# Designing a nanobody against a MerR family regulator

The target is a MerR family transcriptional regulator from Eubacteriales.

Target sequence: MLKIGEFSKLTQVSVRMLPHYDEIGLLKPAETDRLTDYRYYKEEQLPAMCRIKALKDMGFSLADIIRIMQLDGDNAALDDFLESRRAELCATLAETEYRLKLIDIAKKCGNFFDSNSAYAAKYRQCTNQIPPEAFASGGIC

Starting nanobody, numbered sequentially along the chain: QVQLQESGGGLVQAGGSLRLSCAASGNIDSFYLMGWYRQAPGKEREFVAAITYYGTTYYADSVKGRFTISRDNAKNTVYLQMNSLKPEDTAVYYCASILFGYWGQGTQVTVSS

This is the structural model for those sequences.
């Protein structure tokens, strides 16, 4: 049996986060002392924590990770979760790439304090240099 | 549908070294979290090490400092370098896709005293 500090070191999860994972039902201690509420873990829980951390790395919410950990070998359902997360990340990537291109336009075109149409014409000229495919994801999606 | 093929097991003297390999093929999503388990005769299968696609590693306390897990993503291959081997390391070693729970057939490692 491992104390919370030992399990924190083994799993690379902070001692503050382990009680939170217990409270939300994500990863329960192997035993809890009924008199002191002290939490005890087993080394055999390390693979479950590795899975949890891998899913966090992919950007899943803790609520989604709880659902995924309950699938218990249903790999088709796991694939569905992964594909849904991939679709969310693709949308974010497309938005981020679009915002980067807007910044590039701003840097190329500069600001012009002239309040007349010359500024508008210069801005329009710069934006026409952005190829249409720049508004798509970088081919990962 | 991941296929995992271990190799590199064998007989080695205490204090010696072995390098295990695991060639993986199939669904690429299954390769994110790869690792090794082992099962000694009469014992339950136990976790040894894991590695993420980007190189974050985890080790069982009994092997930390002696074993090193690594991967070559271009070859879809995971390695376990086992140094300072002890007789208690004697087991069948299994490669695993830990997210999906797929297992290889295992490779025998025997450490003589």
């Amino acid at each position: 049996m491992l104390k919370i500090g030992e399990f924190s070191k083994l799993t690379q999860v902070s001692v503050r986060m382990l009680p939170h994972y217990d409270e939300i039902g994500l990863l329960k201690p192997a035993e809890t002392d009924r008199l002191t509420d002290y939490r005890y873990y087993k080394e055999e829980q390390l693979p479950a924590m590795c899975r949890i951390k891998a899913l966090k790395d992919m950007g899943f919410s803790l609520a989604d990770i709880i659902r995924i950990m309950q699938l218990d070998g249903d790999n088709a359902a796991l694939d569905d979760f992964l594909e849904s997360r991939r679709a969310e990340l693709c949308a974010t990537l497309a938005e981020t790439e679009y915002r980067l291109k807007l910044i590039d336009i701003a840097k190329k075109c500069g600001n012009f304090f002239d309040s007349n149409s010359a500024y508008a014409a210069k801005y329009r000229q710069c934006t026409n240099q952005i190829p249409p495919e720049a508004f798509a994801s970088g081919g990962i999606c | 549908q991941v296929q995992l093929q271990e190799s590199g097991g064998g007989l080695v003297q205490a204090g010696g070294s072995l390098r295990l390999s695991c060639a993986a093929s199939g669904n690429i999503d299954s390769f994110y979290l790869m690792g090794w388990y082992r099962q000694a005769p009469g014992k339950e299968r136990e976790f040894v090490a894991a590695i993420t696609y980007y190189g974050t590693t985890y080790y069982a306390d009994s092997v930390k400092g002696r074993f090193t897990i690594s991967r070559d993503n271009a070859k879809n291959t995971v390695y376990l370098q086992m140094n300072s081997l002890k007789p208690e390391d004697t087991a069948v070693y299994y490669c695993a896709s830990i997210l999906f729970g797929y297992w290889g057939q295992g490779t025998q490692v025997t450490v003589s005293s």

All structures and binding outcomes here are computational predictions, and none was measured in an experiment.

## Trial 1: Y32N

With Y32N in CDR1, predicted binding is far weaker than for the starting design, which remains the parent. The binder's Y32 lies against target A54 and M58 and hydrogen bonds to target D57. The variant has no reliable placement on the target, so its contacts are unknown. A small, polar asparagine probably covers this hydrophobic patch poorly.

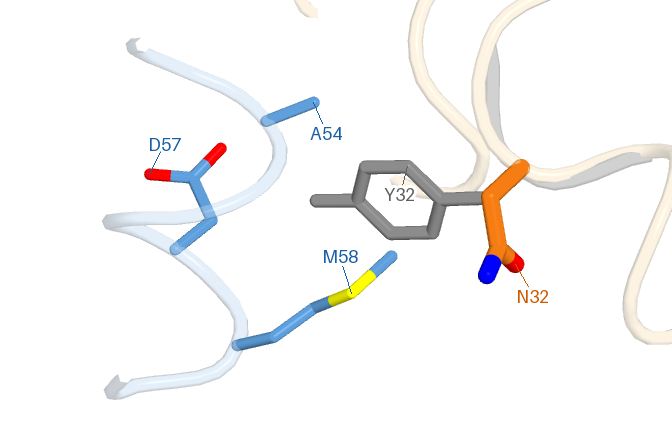
Y32N overlaid on the parent's pose, with the old side chain in gray, the new one in orange and target A54, D57 and M58 in blue. Only one of the repeated predictions is pictured each time, with dashes for its possible hydrogen bonds; the discussion ignores those that don't recur across predictions.

## Trial 2: Y32K

Y32K is also predicted to bind far worse than the parent. Lysine could in principle pair with target D57, but no dependable pose emerges to support that idea. The cost of putting a charge beside target A54 and M58 may outweigh any attraction.

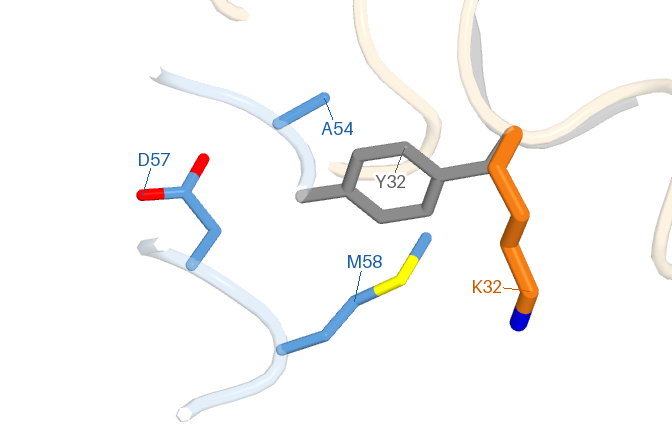
Y32K overlaid on the parent's pose, beside target A54, D57 and M58.

## Trial 3: D29F

D29F, also in CDR1, is far inferior by the score and is dropped. The binder's D29 has no consistent contact with the target, and the phenylalanine variant cannot be placed with confidence. The contacts do not explain this loss.

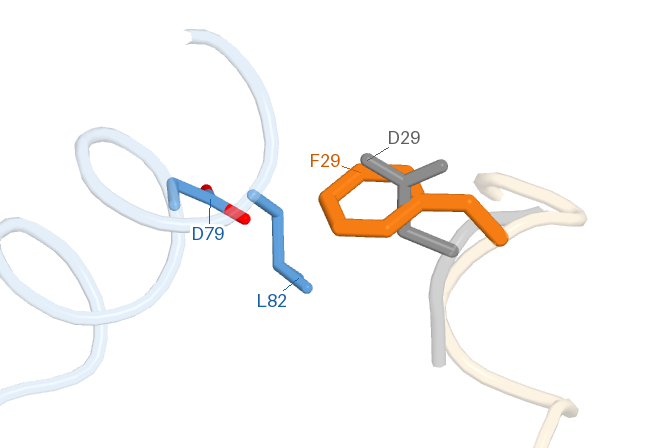
D29F overlaid on the parent's pose, near target D79 and L82.

## Trial 4: Y58V+F100Q

Y58V+F100Q makes predicted binding much weaker. In the parent, Y58 of CDR2 rests against target Q12, C50 and K53, while F100 of CDR3 sits among target N75, L78, D79 and L82. Both rings are lost, and the pose becomes uncertain. Removing so much aromatic surface is a plausible cause, though the effects of the two mutations cannot be separated.

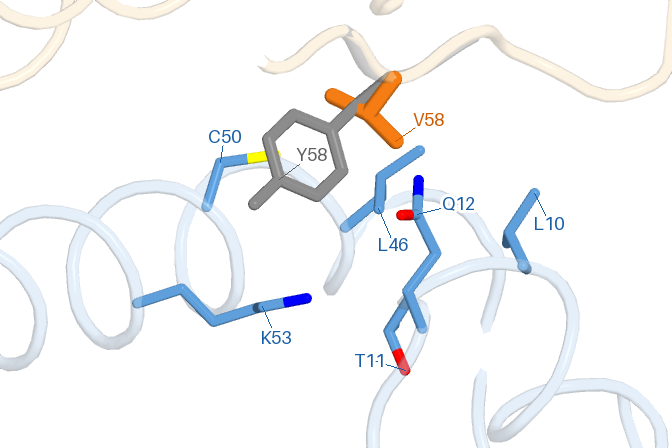
Y58V overlaid on the parent's pose, with target residues including Q12, C50 and K53.

## Trial 5: Y32G+Y102N

The Y32G+Y102N variant is predicted to bind far worse. Glycine removes the side chain that covers target A54 and M58, and asparagine shortens the CDR3 residue that hydrogen bonds to target N75. No trustworthy pose results. The loss fits the earlier trials at binder position 32, but Y102N may contribute too.

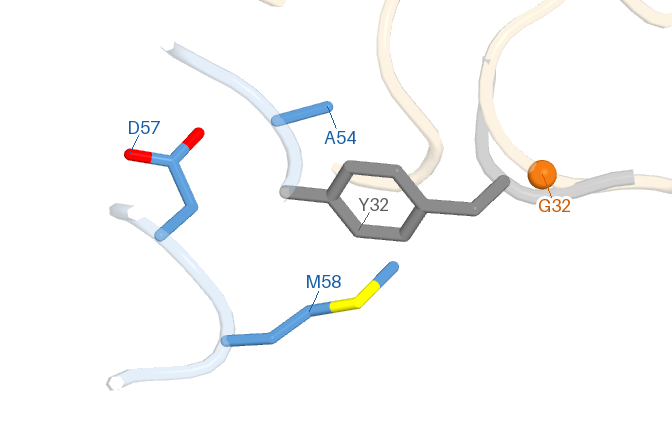
Y32G overlaid on the parent's pose, facing target A54, D57 and M58.

## Trial 6: F100Y

F100Y is superior by the score and becomes the new parent. The binder's Y100 keeps the ring contacts with target N75, L78, D79 and L82, along with the hydrogen bond from its backbone to N75. It also gains a hydrogen bond to target D79. Tyrosine seems to suit this mixed surface, offering a ring to the leucines and a hydroxyl to the neighboring carboxylate.

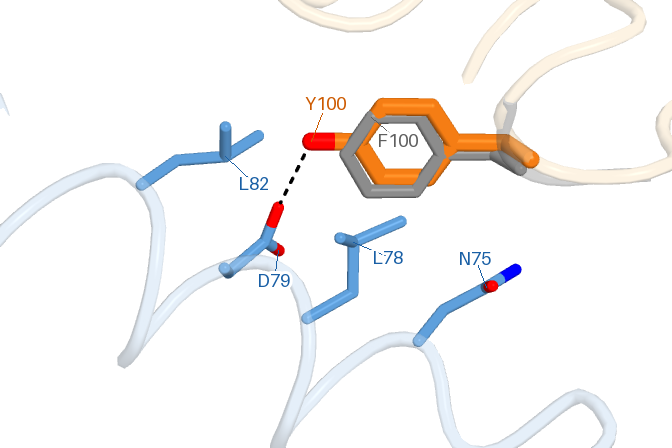
F100Y among target N75, L78, D79 and L82.

## Trial 7: S30G+Y100F

Predicted binding is far weaker with S30G+Y100F. Returning to phenylalanine removes the hydroxyl that bonds to target D79, while the binder's S30 has no regular partner to lose. The variant's pose is unreliable. Since F100 is compatible with a defined pose in the starting design, glycine may add to the damage, perhaps by loosening CDR1.

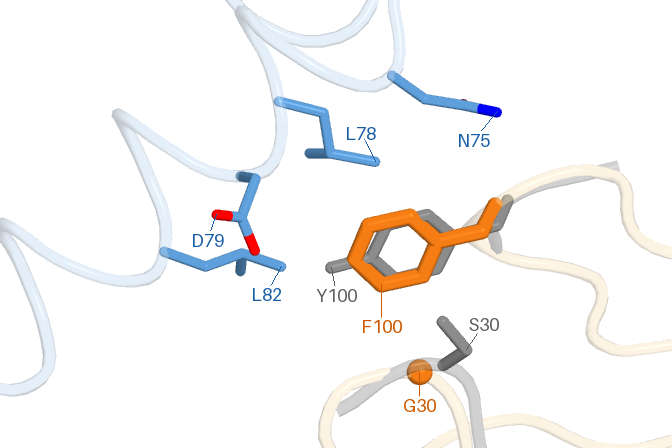
S30G+Y100F, shown with target N75, L78, D79 and L82.

## Trial 8: Y58R

Y58R is far inferior to the parent by the score. In this parent, Y58 touches target Q12, C50 and K53 and also hydrogen bonds to K53. With arginine, no convincing complex is found. It replaces an aromatic ring with a positive charge close to the target's lysine, so poorer packing and repulsion are both plausible.

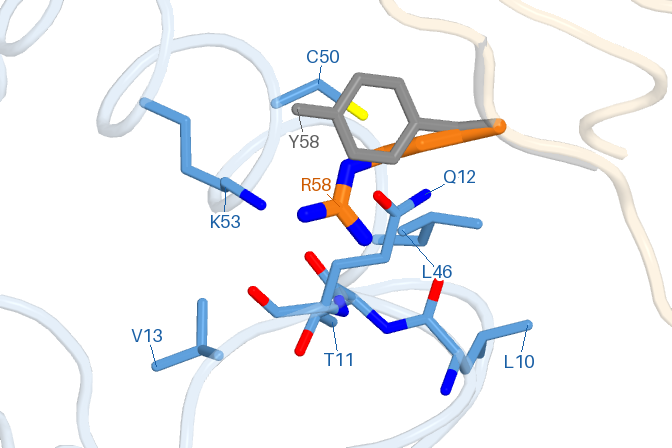
Y58R overlaid on the parent's pose, with target residues including Q12, C50 and K53.

## Trial 9: L99I

L99I in CDR3 is predicted to bind worse, so leucine stays. The parent's L99 contacts target L55. Isoleucine keeps that contact, reaches target M58 and makes a backbone hydrogen bond to target R51, but the binder's L33 loses its contact with R51. Branching closer to the backbone may disturb neighboring packing enough to outweigh the local gains.

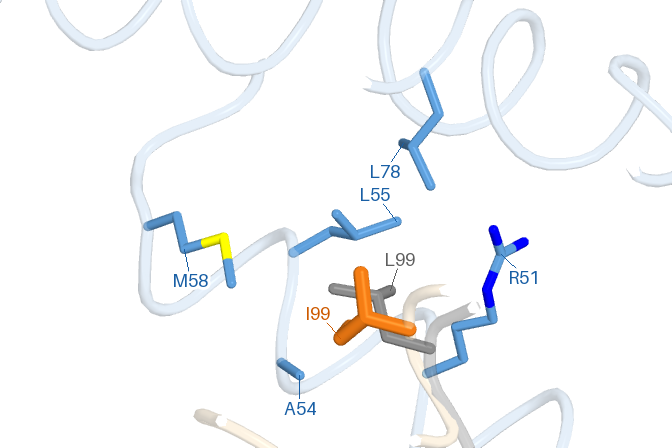
L99I beside target R51, A54, L55, M58 and L78.

## Trial 10: I28T+Y100F

I28T+Y100F gives weaker predicted binding. Binder position 28 makes no lasting target contact with either side chain. F100 still lies against target N75, L78 and L82, but loses both the packing and the hydrogen bond with D79. The bond between binder Y58 and target K53 also disappears. This supports a role for the Y100 hydroxyl, although an indirect effect of I28T cannot be excluded.

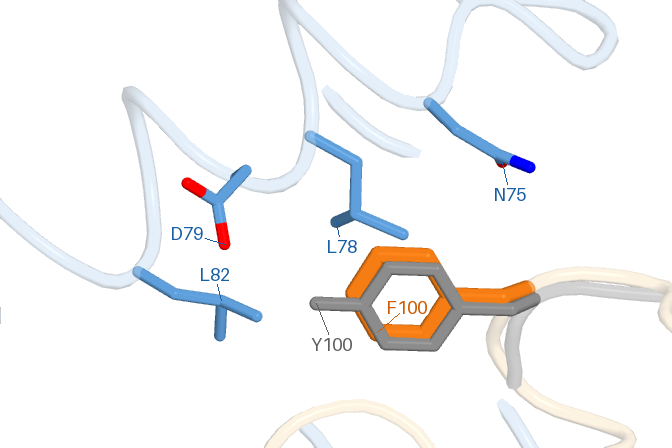
Y100F next to target N75, L78, D79 and L82.

## Trial 11: Y59D+Y100F

By the score, Y59D+Y100F is far inferior. The parent's Y59, in CDR2, only grazes target L10 and L46, and the variant has no well-defined pose. Aspartate would bring a charge near those leucines, which may compound the loss of the hydroxyl that bonds to target D79.

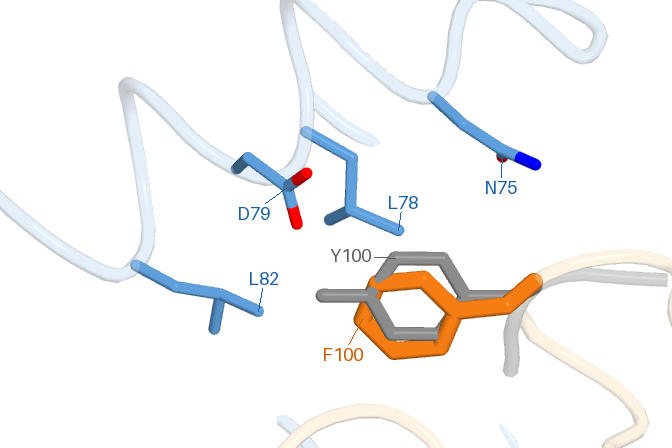
Y100F overlaid on the parent's pose, with target N75, L78, D79 and L82.

## Trial 12: G101L

G101L leaves predicted binding about the same and is not carried forward. Where the CDR3 glycine has no stable contact, leucine reaches target R51. Binder I98 also gains contact with target P47, and binder D61 no longer sits close to the like charge of target E43. In exchange, binder Y32 loses its hydrogen bond to target D57, and binder L33 loses contact with target A54. The gains and losses appear to cancel.

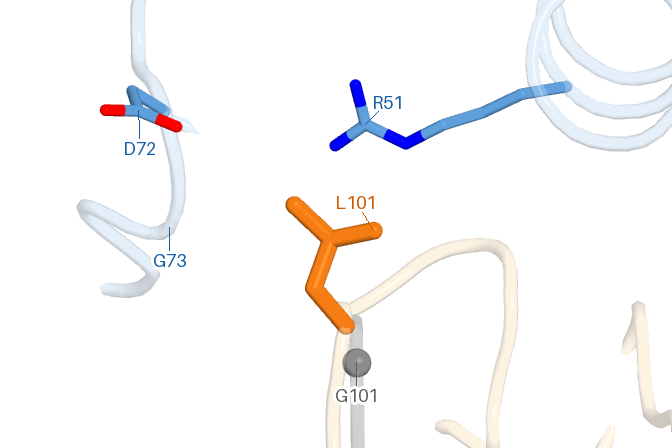
G101L with target R51, D72 and G73.

## Trial 13: D29F+Y58W

D29F+Y58W is predicted to bind better, and both mutations join Y100 in the parent. The binder's F29 now rests on target L82. W58 keeps the packing with target C50 and K53, adds T11 and L46, and hydrogen bonds to the backbone of T11. It gives up tyrosine's contact with Q12 and hydrogen bond to K53.

The larger indole plausibly fills this site more fully while supplying its own hydrogen bond donor. D29F alone was strongly unfavorable on an earlier parent, so its effect may depend on context. Without a trial of Y58W alone, the credit belongs to the pair.

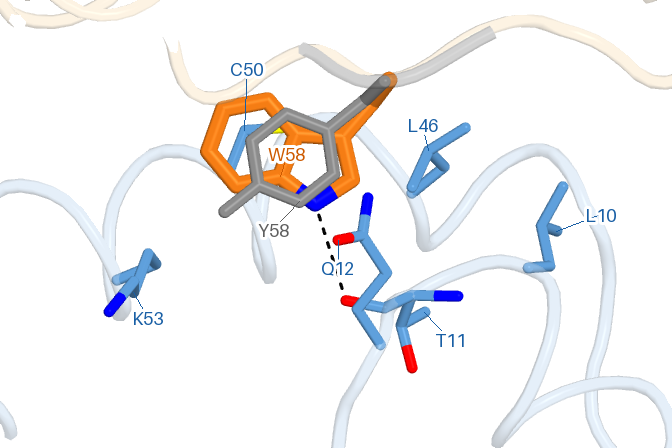
Y58W among target L10, T11, Q12, L46, C50 and K53.

## Trial 14: T57V

T57V in CDR2 is about level with the parent by the score, and threonine stays. Both residues hydrogen bond to target Q12 through their own backbone, which probably explains why a similarly shaped side chain is tolerated. Binder F29 gains a contact with target R86, with no evident benefit.

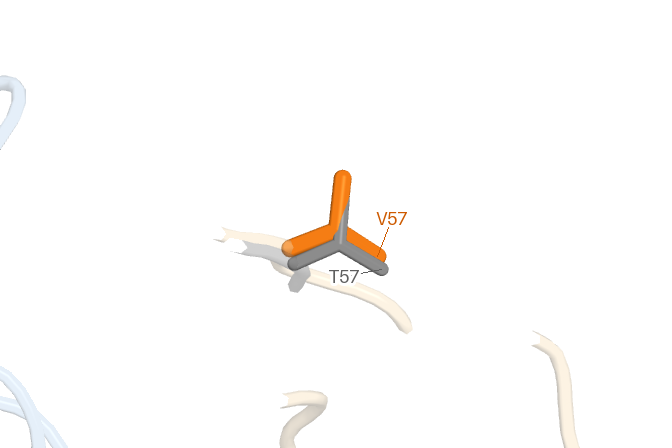
T57V, with no target residue close enough to be drawn.

## Trial 15: L33W+Y100S

With L33W+Y100S, predicted binding is much weaker. The parent's L33, in CDR1, fits against target C50, R51 and A54, where tryptophan may be too bulky. Serine at binder position 100 removes the ring that meets target L78 and L82, and is probably too short to reach D79. The pose is uncertain, and either mutation could be responsible.

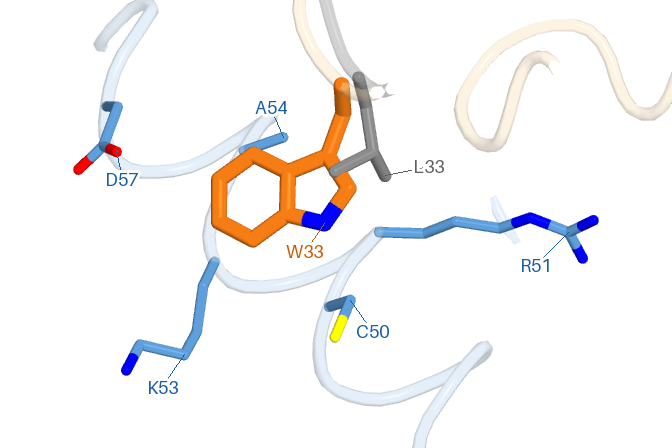
L33W beside target C50, R51, K53, A54 and D57.

## Trial 16: W58S

W58S is predicted to bind far worse. The parent's tryptophan spans target T11, L46, C50 and K53, and the serine variant cannot be positioned reliably. Serine can form hydrogen bonds but offers little surface, which suggests that a polar group alone cannot stand in for the ring.

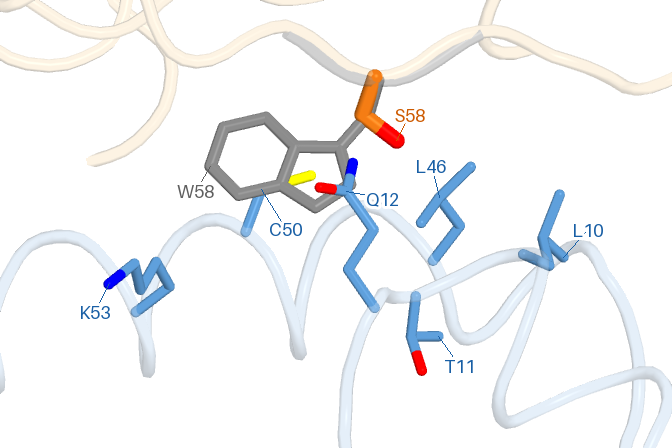
W58S overlaid on the parent's pose, with target residues including T11, L46, C50 and K53.

## Trial 17: T57L+W58L

T57L+W58L is far inferior by the score. Binder L57 retains the backbone hydrogen bond to target Q12. Binder L58 still touches target C50 and K53, but loses T11 and L46, including the bond to the T11 backbone.

Elsewhere, binder F47 and A50 gain contact with target C50, and binder D61 with target L10, while binder Y32 loses its bond to target D57. The missing indole is the likelier cause, given the other trials at position 58, though T57L is not tested alone.

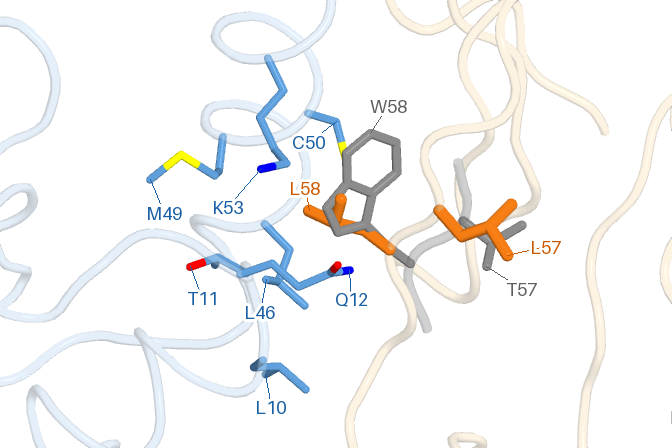
T57L+W58L, with target residues including T11, Q12, L46, C50 and K53.

## Trial 18: Y32I+Y54G

Predicted binding is stronger with Y32I+Y54G, and both mutations are kept. Binder I32 holds on to target M58 but gives up tyrosine's contacts with A54 and D57, including the hydrogen bond. Binder position 54, in CDR2, has no persistent target contact before or after.

These contacts do not explain the gain, and neither mutation is isolated. Set beside the asparagine, lysine and glycine variants, however, the result suggests that hydrophobic contact matters more at binder position 32 than the bond to target D57.

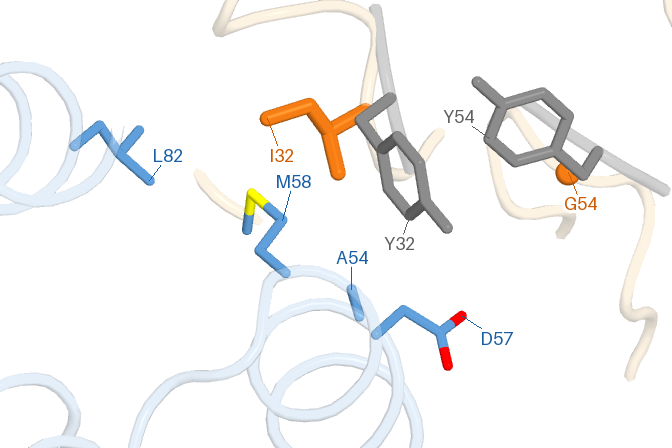
Y32I+Y54G, shown with target A54, D57, M58 and L82.

## The final design

The best design overall carries D29F+Y32I+Y54G+Y58W+F100Y. It is predicted to bind far better than the starting nanobody, and its interface is modelled with confidence.

Final sequence: QVQLQESGGGLVQAGGSLRLSCAASGNIFSFILMGWYRQAPGKEREFVAAITYGGTTWYADSVKGRFTISRDNAKNTVYLQMNSLKPEDTAVYYCASILYGYWGQGTQVTVSS

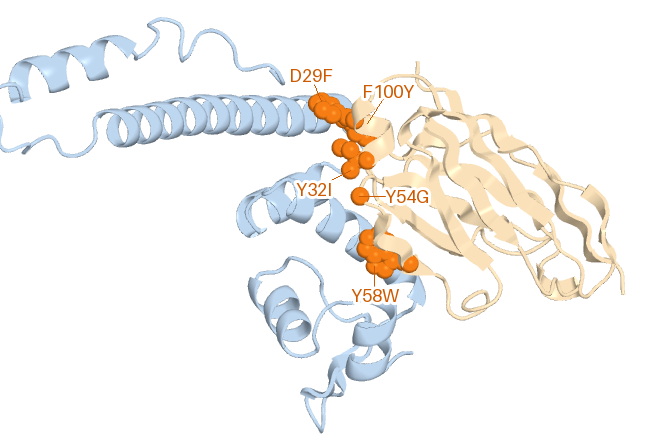
The whole final complex, with the target in pale blue, the binder in pale orange and the side chains that differ from the start as orange spheres.

## What this target wants from a binder

The predictions favor aromatic side chains that can also donate a hydrogen bond at binder positions 58 and 100. Tryptophan at 58 covers target T11, L46, C50 and K53 and bonds to the T11 backbone. Tyrosine at 100 lies against target L78 and L82 and bonds to D79, and it is the only improvement traced to a single mutation.

Between these anchors, the predictions favor hydrophobic side chains of moderate size: I32 against target M58, L33 against target C50, R51 and A54, and L99 against target R51 and L55. The binder's I98 also meets target R51, and framework residues Y37 and F47 cover target P47, though none of these three is varied. Binder F29, which meets target L82 and E83 in the final model, is favored only together with W58, and I32 and G54 are likewise supported only as a pair.

The predictions argue against small, aliphatic or charged replacements at binder position 58, asparagine or lysine at 32, and isoleucine at 99. Every variant that gives up Y100 also fares worse, although each carries a second mutation. Extra contacts, such as those from leucine at 101, bring no assured gain, so each mutation is best judged by what it does across the whole interface.